Scientist: The target is a HicB-like antitoxin domain-containing protein from a bacterial toxin-antitoxin system, and the sequence here may be just one domain of it. The binder is an antibody Fv, a paired VH and VL.
Target sequence: MPHYLIEIFWSDEDDGYIATVPDLPGCSAWGKTQTEAAREIEPAMTAWIDACRKSGDPIPNPSTQARQAA
Starting Fv sequences: VH: QVQLQQPGAELVKPGASVKVSCKASGYNVGYYSMYWVKQRPGQGLEWIGRINTLRDKTNYNQKFKGKATLTVDKSSSTAYMQLSSLTSEDSAVYYCAIRMYYGYVKEEYWGQGTSVTVSS VL: DIVMTQSQKFMSTSVGDRVSVTCKASQNIGNKLAWYQQKPGQSPKALIYSASNRYSGVPDRFTGSGSGTDFTLTISNVQSEDLAEYFCQQTYGKTRTFGAGTKLELK

This is the structural model for those sequences.
Amino acid sequence: MPHYLIEIFWSDEDDGYIATVPDLPGCSAWGKTQTEAAREIEPAMTAWIDACRKSGDPIPNPSTQARQAA
Amino acid sequence: QVQLQQPGAELVKPGASVKVSCKASGYNVGYYSMYWVKQRPGQGLEWIGRINTLRDKTNYNQKFKGKATLTVDKSSSTAYMQLSSLTSEDSAVYYCAIRMYYGYVKEEYWGQGTSVTVSS
Amino acid sequence: DIVMTQSQKFMSTSVGDRVSVTCKASQNIGNKLAWYQQKPGQSPKALIYSASNRYSGVPDRFTGSGSGTDFTLTISNVQSEDLAEYFCQQTYGKTRTFGAGTKLELK
């Protein structure tokens, strides 16, 4: 598993925490706590990468760095 | 691009049940929130409910409790909505929809709808 | 349930016009409001979330505004492809409620 940046934030609409992986577009997970969302994003990344292998799409390299404060 | 695949039409008899499928393709989106919407001919949109695939947690519009049952088959990335005790009031187009995050940007995808016709 | 009221069922317009579709919530919902577009024979398309944020690919002539109970979708420089039905949706609670819709038609 490459070392991807993972972002976690609260969503009022989803009533929970969303974890996303910017370098894997559409890879996301949900948890009621930050710890739970962080745990759930790992199998989501695996499933996302496996879908690329099955389709023959290239697996993105980690390229996103932590954002600087605006 | 994510696509949601639904059967085009279901013809069913009053009193029966029907199970409408919604399969996500394009990417494996194993952890997502999916929701269902009803639209009768010439009418507006009615939100039926939502299912969180992580915990099988559902939220239903009170109007559809006892009418609709939402489930998910995680192994096939397919969600289902079962409608029970069908009447002519259940004749409608039923859409599934999924919301996804690309970083902080939200995207929302809709199926093309399943036309359920309840006829004697 | 939170009732969403779109008082205009139909609105007539011409290409190039500026039109506003209104929506009222039965209680304060903050900015928890979405707008949808639906063309005949098509599934709905999400336009706006959180009252004023456009989804990706939505033209900037679509503008959402309002908070609390009163919300507006404004379409500037109306194009022929904007002739559709528009629904608001409250996203405040654990359930969702659509307005009854407003059909935008050519004069």
Which part of the target does the antibody face?

Colleague: A surface built from strands, helices and loops. Its strands offer Phe9, Ile18, Ala29 and Trp30, its helices offer Ala44, Ala47 and Trp48, and the acidic Glu13 and Asp14 sit close by. So it is partly greasy and partly negative. H: and L: mark the antibody's heavy and light chains, numbered sequentially along each chain; residues without a prefix are the target's. Both the structures and the rankings here are computed, from predicted complexes judged at their interface, and none of it is measured.

Scientist: Start with CDR-H1. What does H:Y31V do?

Colleague: The mutant ranks level with the parent sequence, so the parent stays. In the parent, H:Tyr31 rests against Ala29, and H:Val31 does the same. Both side chains can make a nonpolar contact with alanine, which may be why little changes.

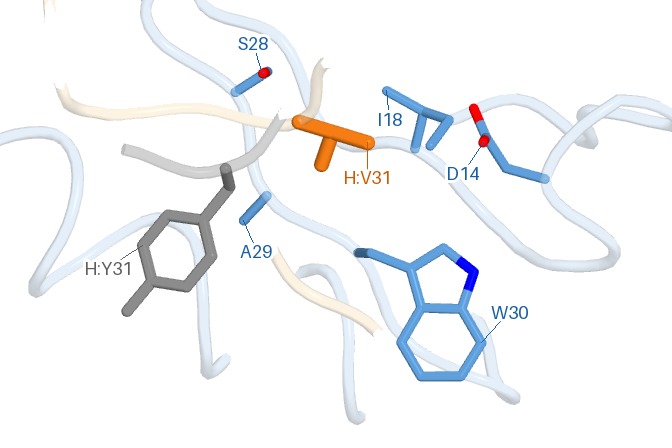
Close-up of H:Y31V, old side chain gray, new one orange and target residues Asp14, Ile18, Ser28, Ala29 and Trp30 blue, with the old binder laid onto the new pose. Here and below, any dashes link polar atoms that lie close in one sampled model; some don't hold up in repeat predictions, and the text doesn't count them.

Scientist: And H:Y27S + H:Y31V together?

Colleague: Predicted affinity is essentially unchanged, and the parent sequence stands. Yet contacts disappear: H:Tyr27 sits on Trp48 and H:Tyr31 on Ala29, while neither H:Ser27 nor H:Val31 holds a steady contact. H:Tyr104 in CDR-H3 also lets go of Glu7. The contacts don't explain why that costs nothing.

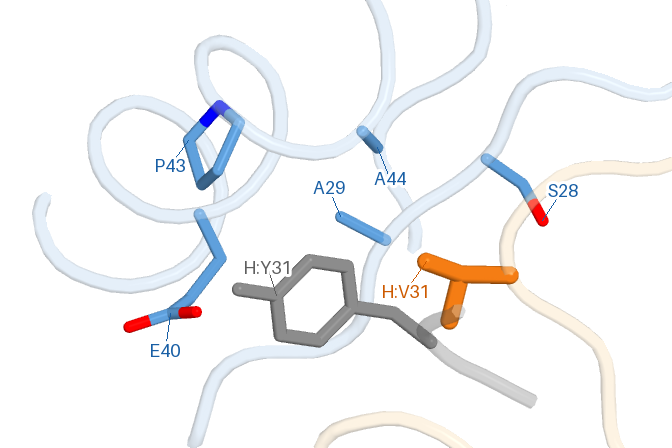
Close-up of H:Y31V in the double mutant, with target residues Ser28, Ala29, Glu40, Pro43 and Ala44.

Scientist: Next is CDR-H3, with H:E107K, a reversal of charge.

Colleague: It outperforms the parent sequence in silico and becomes the new parent. Neither H:Glu107 nor H:Lys107 steadily touches the target; the changes are elsewhere. The H:Arg50 side chain hydrogen-bonds to the backbone of Glu13, and H:Arg55 forms a salt bridge with Glu40, though it also sits near the like-charged Arg39. In exchange, H:Arg99 loses its salt bridge with Glu13 and H:Tyr101 its contact with Thr20. One plausible reason is that removing a negative charge suits an antibody facing acidic residues.

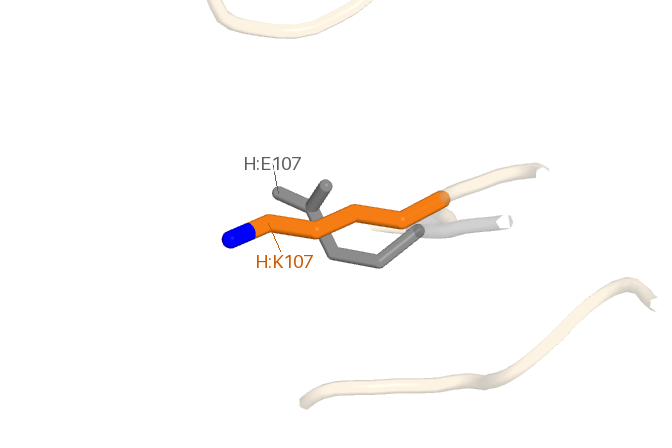
Close-up of H:E107K, where no target residue is close enough to be drawn.

Scientist: With H:Lys107 in place, what about H:N28V + H:M34F?

Colleague: This mutant is predicted to bind more tightly, and both mutations are carried forward. H:Asn28 only grazes Ala51 and H:Met34 touches nothing steadily; their replacements make no steady contact either. Around them, H:Tyr27 now lies against Trp48 and Cys52, and H:Arg99 regains its salt bridge with Glu13. H:Arg55 gives up its salt bridge with Glu36 but also its closeness to Arg39, and H:Leu54 leaves Ala29. The benefit may come through neighbouring residues, and the pair can't be split to say which mutation matters.

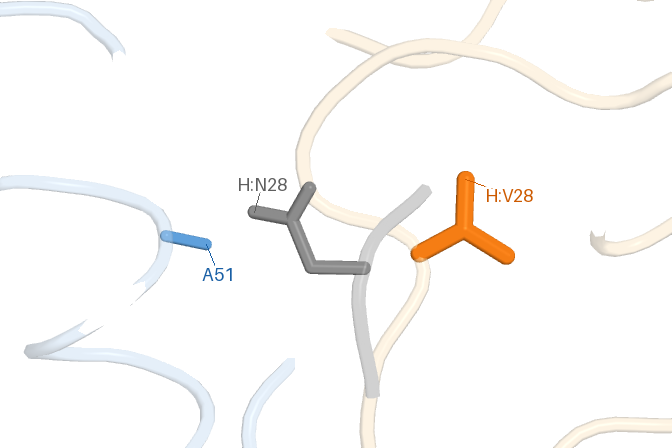
Close-up of H:N28V, with target residue Ala51.

Scientist: Back to position 31 in this new parent: H:Y31N?

Colleague: Predicted affinity falls sharply, and the mutation is dropped. H:Tyr31 is far busier here than at the start. It hydrogen-bonds to Asp14, lies against Asp14, Ile18, Ser28, Ala29 and Trp30, and its backbone bonds to Ser28. H:Asn31 keeps the hydrogen bonds but touches only Ala29 and Trp30. New contacts from H:Met100 to Gly26 and H:Tyr101 to Thr20 don't make up for it. The likely loss is the broad aromatic ring, which a small polar side chain can't replace.

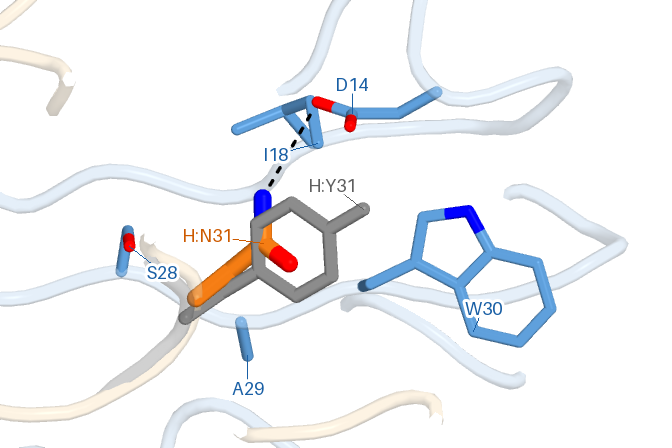
Close-up of H:Y31N, with target residues Asp14, Ile18, Ser28, Ala29 and Trp30.

Scientist: Its neighbour is a glycine. What does H:G30Q do?

Colleague: It underperforms the parent sequence in silico, so H:Gly30 remains. The glycine only brushes Ser28 and Ala44, whereas H:Gln30 rests on Ala44, and H:Tyr101 picks up Thr20. That is more contact with a poorer result, which the contacts don't explain. A polar side chain against alanine may simply be a weak match.

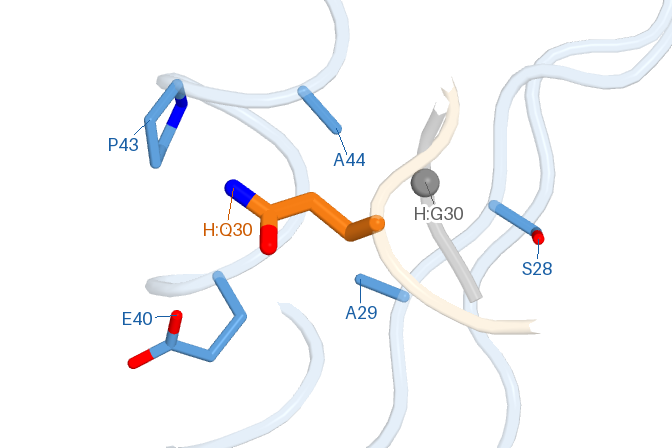
Close-up of H:G30Q, with target residues Ser28, Ala29, Glu40, Pro43 and Ala44.

Scientist: H:Y35R puts a positive charge near the acidic patch. How does it fare?

Colleague: It ranks about even with the parent sequence, which is kept. H:Tyr35 hydrogen-bonds to Glu13, and H:Arg35 turns that into a salt bridge. Meanwhile H:Arg50 loses its own salt bridge with Asp14, so one charge pairing may be offsetting the other.

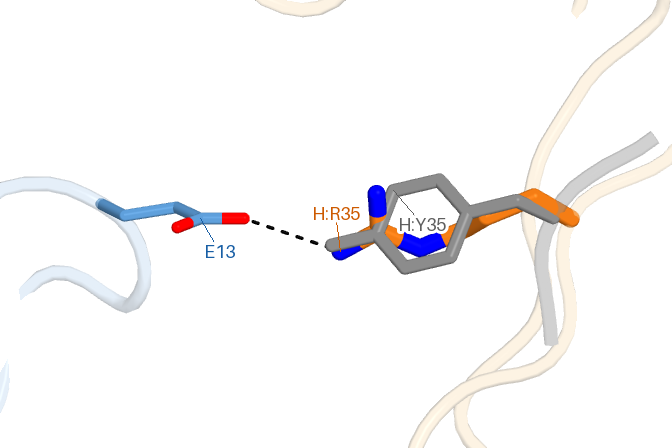
Close-up of H:Y35R, with target residue Glu13.

Scientist: Then CDR-H2, with H:L54K?

Colleague: This one is expected to enhance affinity, and H:Lys54 joins the parent sequence. Neither H:Leu54 nor H:Lys54 makes a steady contact in these models. The only recorded gain is H:Tyr27 reaching Ala51. Contacts alone don't account for the improvement, though a positive charge could favor an acidic target even without touching it.

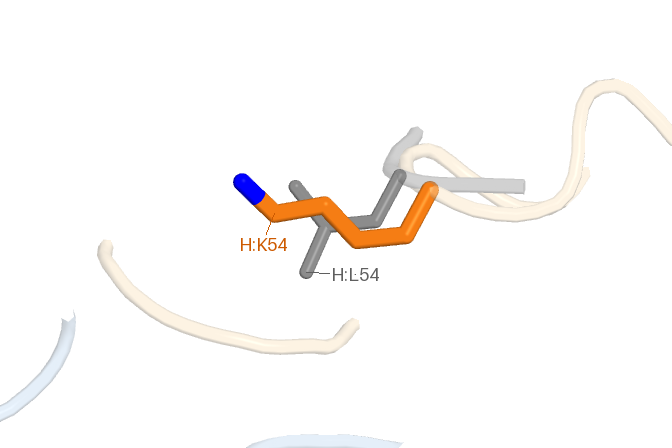
Close-up of H:L54K, where no target residue is close enough to be drawn.

Scientist: What about two isoleucines, H:S33I + H:G103I?

Colleague: The mutant ranks much lower, and neither mutation is kept. H:Ser33 grazes Asp14, and so does H:Ile33. H:Gly103 skims Phe9 and Thr20, while H:Ile103 settles on Pro22. H:Arg99 also comes to rest on Glu13, and H:Tyr104 gains a hydrogen bond to Glu7. Nothing obvious is lost, so the contacts don't explain the drop, and the pair doesn't show which isoleucine is to blame.

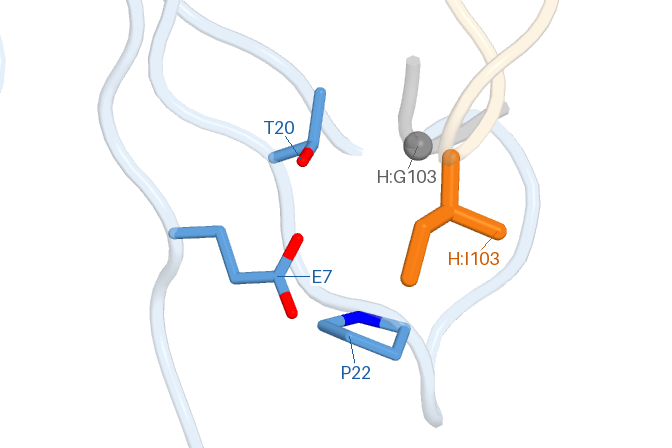
Close-up of H:G103I, with target residues Glu7, Thr20 and Pro22.

Scientist: H:Tyr27 has gathered contacts since the start. What if it becomes leucine, H:Y27L?

Colleague: Predicted affinity falls, and the tyrosine stays. H:Tyr27 now lies against Trp48, Ala51 and Cys52 and hydrogen-bonds to Asp57; H:Leu27 holds none of these steadily. Leucine is greasy but has neither the aromatic ring nor the hydroxyl, and this spot seems to use both. In the starting design, where H:Tyr27 touched only Trp48, there was less to lose.

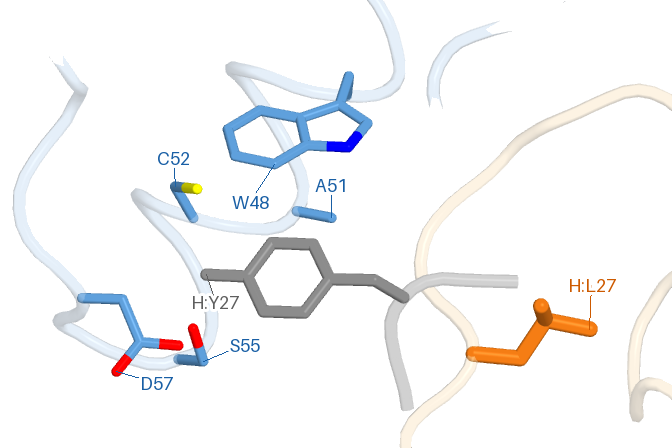
Close-up of H:Y27L, with target residues Trp48, Ala51, Cys52, Ser55 and Asp57.

Scientist: Position 103 on its own, then: H:G103D?

Colleague: No real change in silico, so H:Gly103 is retained. The glycine skims Phe9 and Thr20. H:Asp103 rests on Pro22 but places its negative charge near Glu7, and the new contact and the repulsion may roughly cancel.

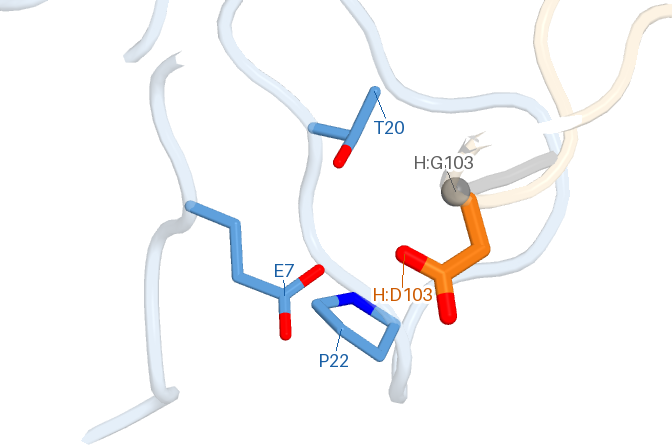
Close-up of H:G103D, with target residues Glu7, Thr20 and Pro22.

Scientist: And a larger aromatic at 31, paired with a swap of one positive residue for another: H:Y31W + H:K106R?

Colleague: It is predicted to bind more weakly, and the parent sequence holds. H:Trp31 keeps the tyrosine's packing and its backbone bonds to Ser28, but loses the hydrogen bond to Asp14. H:Arg106 preserves the lysine's salt bridge with Glu13. Nearby, H:Arg99 contacts Glu13 and pairs with Asp14, while H:Arg50 loses its salt bridge with Glu13 and H:Tyr101 its packing on Asp14. The missing hydrogen bond is a reasonable suspect, but the two mutations aren't separated.

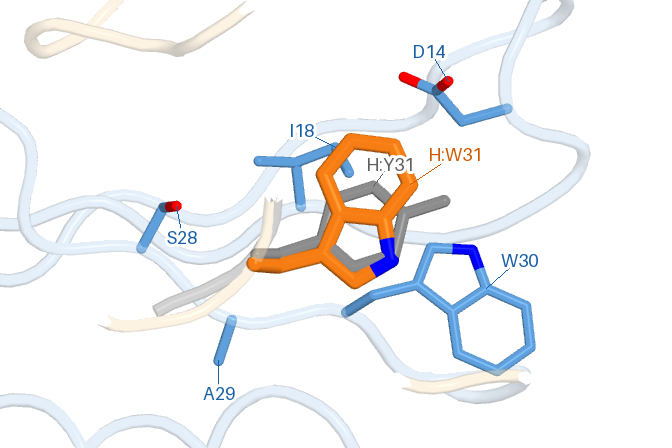
Close-up of H:Y31W, with target residues Asp14, Ile18, Ser28, Ala29 and Trp30.

Scientist: Further along CDR-H3, H:Y102D?

Colleague: The mutant ranks lower and is set aside. H:Tyr102 covers Pro25 and Gly26, whereas H:Asp102 just grazes Pro25. H:Tyr101 gains Thr20 and H:Lys106 leans on Glu13, without rescuing the result. A small charged side chain is probably a poor partner for proline.

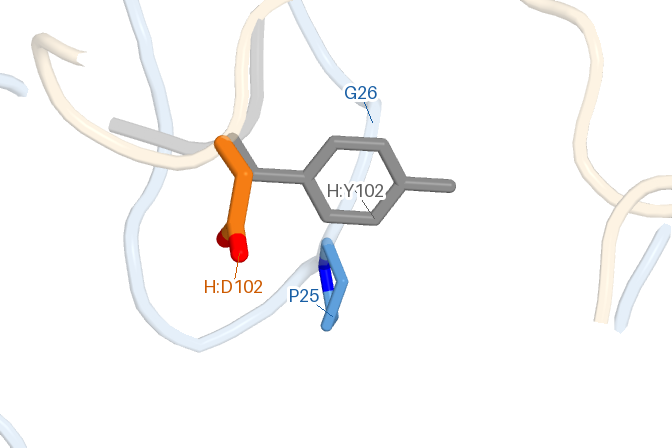
Close-up of H:Y102D, with target residues Pro25 and Gly26.

Scientist: H:Y101I + H:Y102F changes both neighbouring tyrosines. What happens?

Colleague: It is expected to reduce affinity by a wide margin, so both tyrosines stay. H:Tyr101 touches Phe9, Asp14 and Ile18 and hydrogen-bonds to Ser11 and Asp14. H:Ile101 keeps Ile18, adds Thr20 and has no hydrogen bonds. H:Phe102 still covers Pro25 and Gly26, and H:Tyr104 gains a hydrogen bond to Glu7. The damage looks more likely to come from 101, where polar contacts vanish, though the pair doesn't prove it.

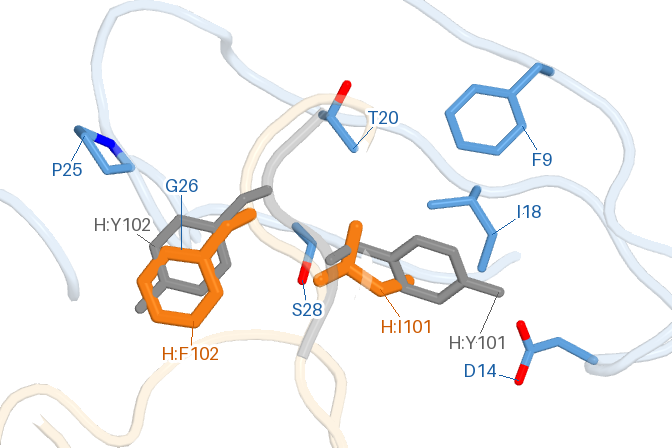
Close-up of H:Y101I + H:Y102F, with target residues Phe9, Asp14, Ile18, Thr20, Pro25, Gly26 and Ser28.

Scientist: And isoleucine at 102 instead, H:Y102I alone?

Colleague: It outperforms the parent sequence in silico and is adopted. H:Ile102 keeps Pro25 but gives up Gly26. Elsewhere, H:Tyr27 adds a hydrogen bond to Ser55, and the backbone of H:Val29 bonds to the backbones of Gly26 and Ser28, while H:Arg50 loses its salt bridge with Glu13. A compact nonpolar side chain seems to suit Pro25, perhaps letting the loops settle closer.

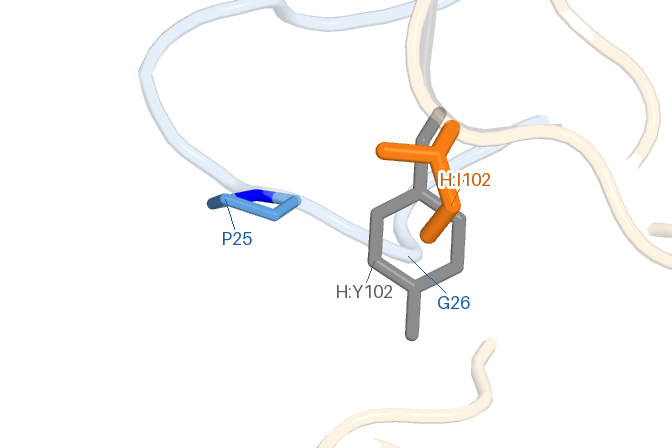
Close-up of H:Y102I, with target residues Pro25 and Gly26.

Scientist: So where does that leave the best design?

Colleague: With that last mutant, which carries H:N28V, H:M34F, H:L54K, H:Y102I and H:E107K and ranks far above the starting design in silico. Whether it really binds is unknown.
Final Fv sequences: VH: QVQLQQPGAELVKPGASVKVSCKASGYVVGYYSFYWVKQRPGQGLEWIGRINTKRDKTNYNQKFKGKATLTVDKSSSTAYMQLSSLTSEDSAVYYCAIRMYIGYVKKEYWGQGTSVTVSS VL: DIVMTQSQKFMSTSVGDRVSVTCKASQNIGNKLAWYQQKPGQSPKALIYSASNRYSGVPDRFTGSGSGTDFTLTISNVQSEDLAEYFCQQTYGKTRTFGAGTKLELK

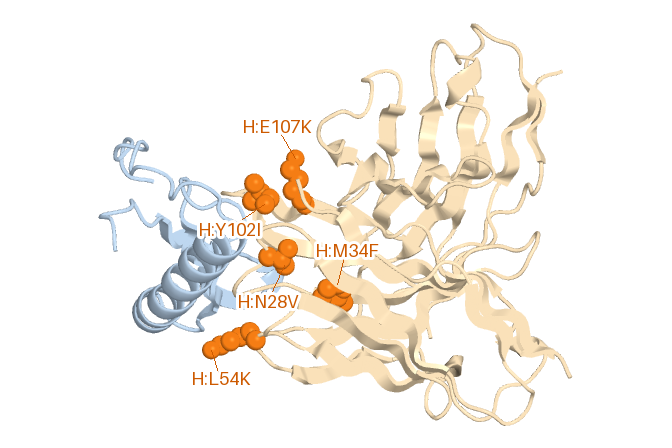
The whole final complex, target pale blue and binder pale orange, with the side chains that differ from the start as orange spheres.

Scientist: What does this target want from a binder, then?

Colleague: The predictions favor tyrosines at three heavy-chain positions. H:Tyr27 sits on Trp48, Ala51 and Cys52, and leucine is worse there. H:Tyr31 spans Asp14 to Trp30. Asparagine, which loses much of the packing, does badly, and tryptophan, which loses the hydrogen bond, also ranks lower, though alongside H:K106R. Both positions tolerated change in the starting design, so their value appears to depend on the improved pose. H:Tyr101 reaches Phe9, Ile18, Ser11 and Asp14, and probably matters for both its ring and its hydroxyl.

Scientist: And the rest of the surface?

Colleague: Near Pro25, position 102 favors a nonpolar isoleucine over tyrosine, and aspartate is worse. Glu13 and Asp14 call for positive charge, which H:Arg99 and H:Lys106 supply in the final model. The gains from H:E107K and H:L54K fit that pattern, although neither showed a steady contact when introduced. What to avoid is glutamine at 30, and isoleucines at 33 and 103 together. Adding contact isn't enough by itself: several mutants gain contacts and still rank lower.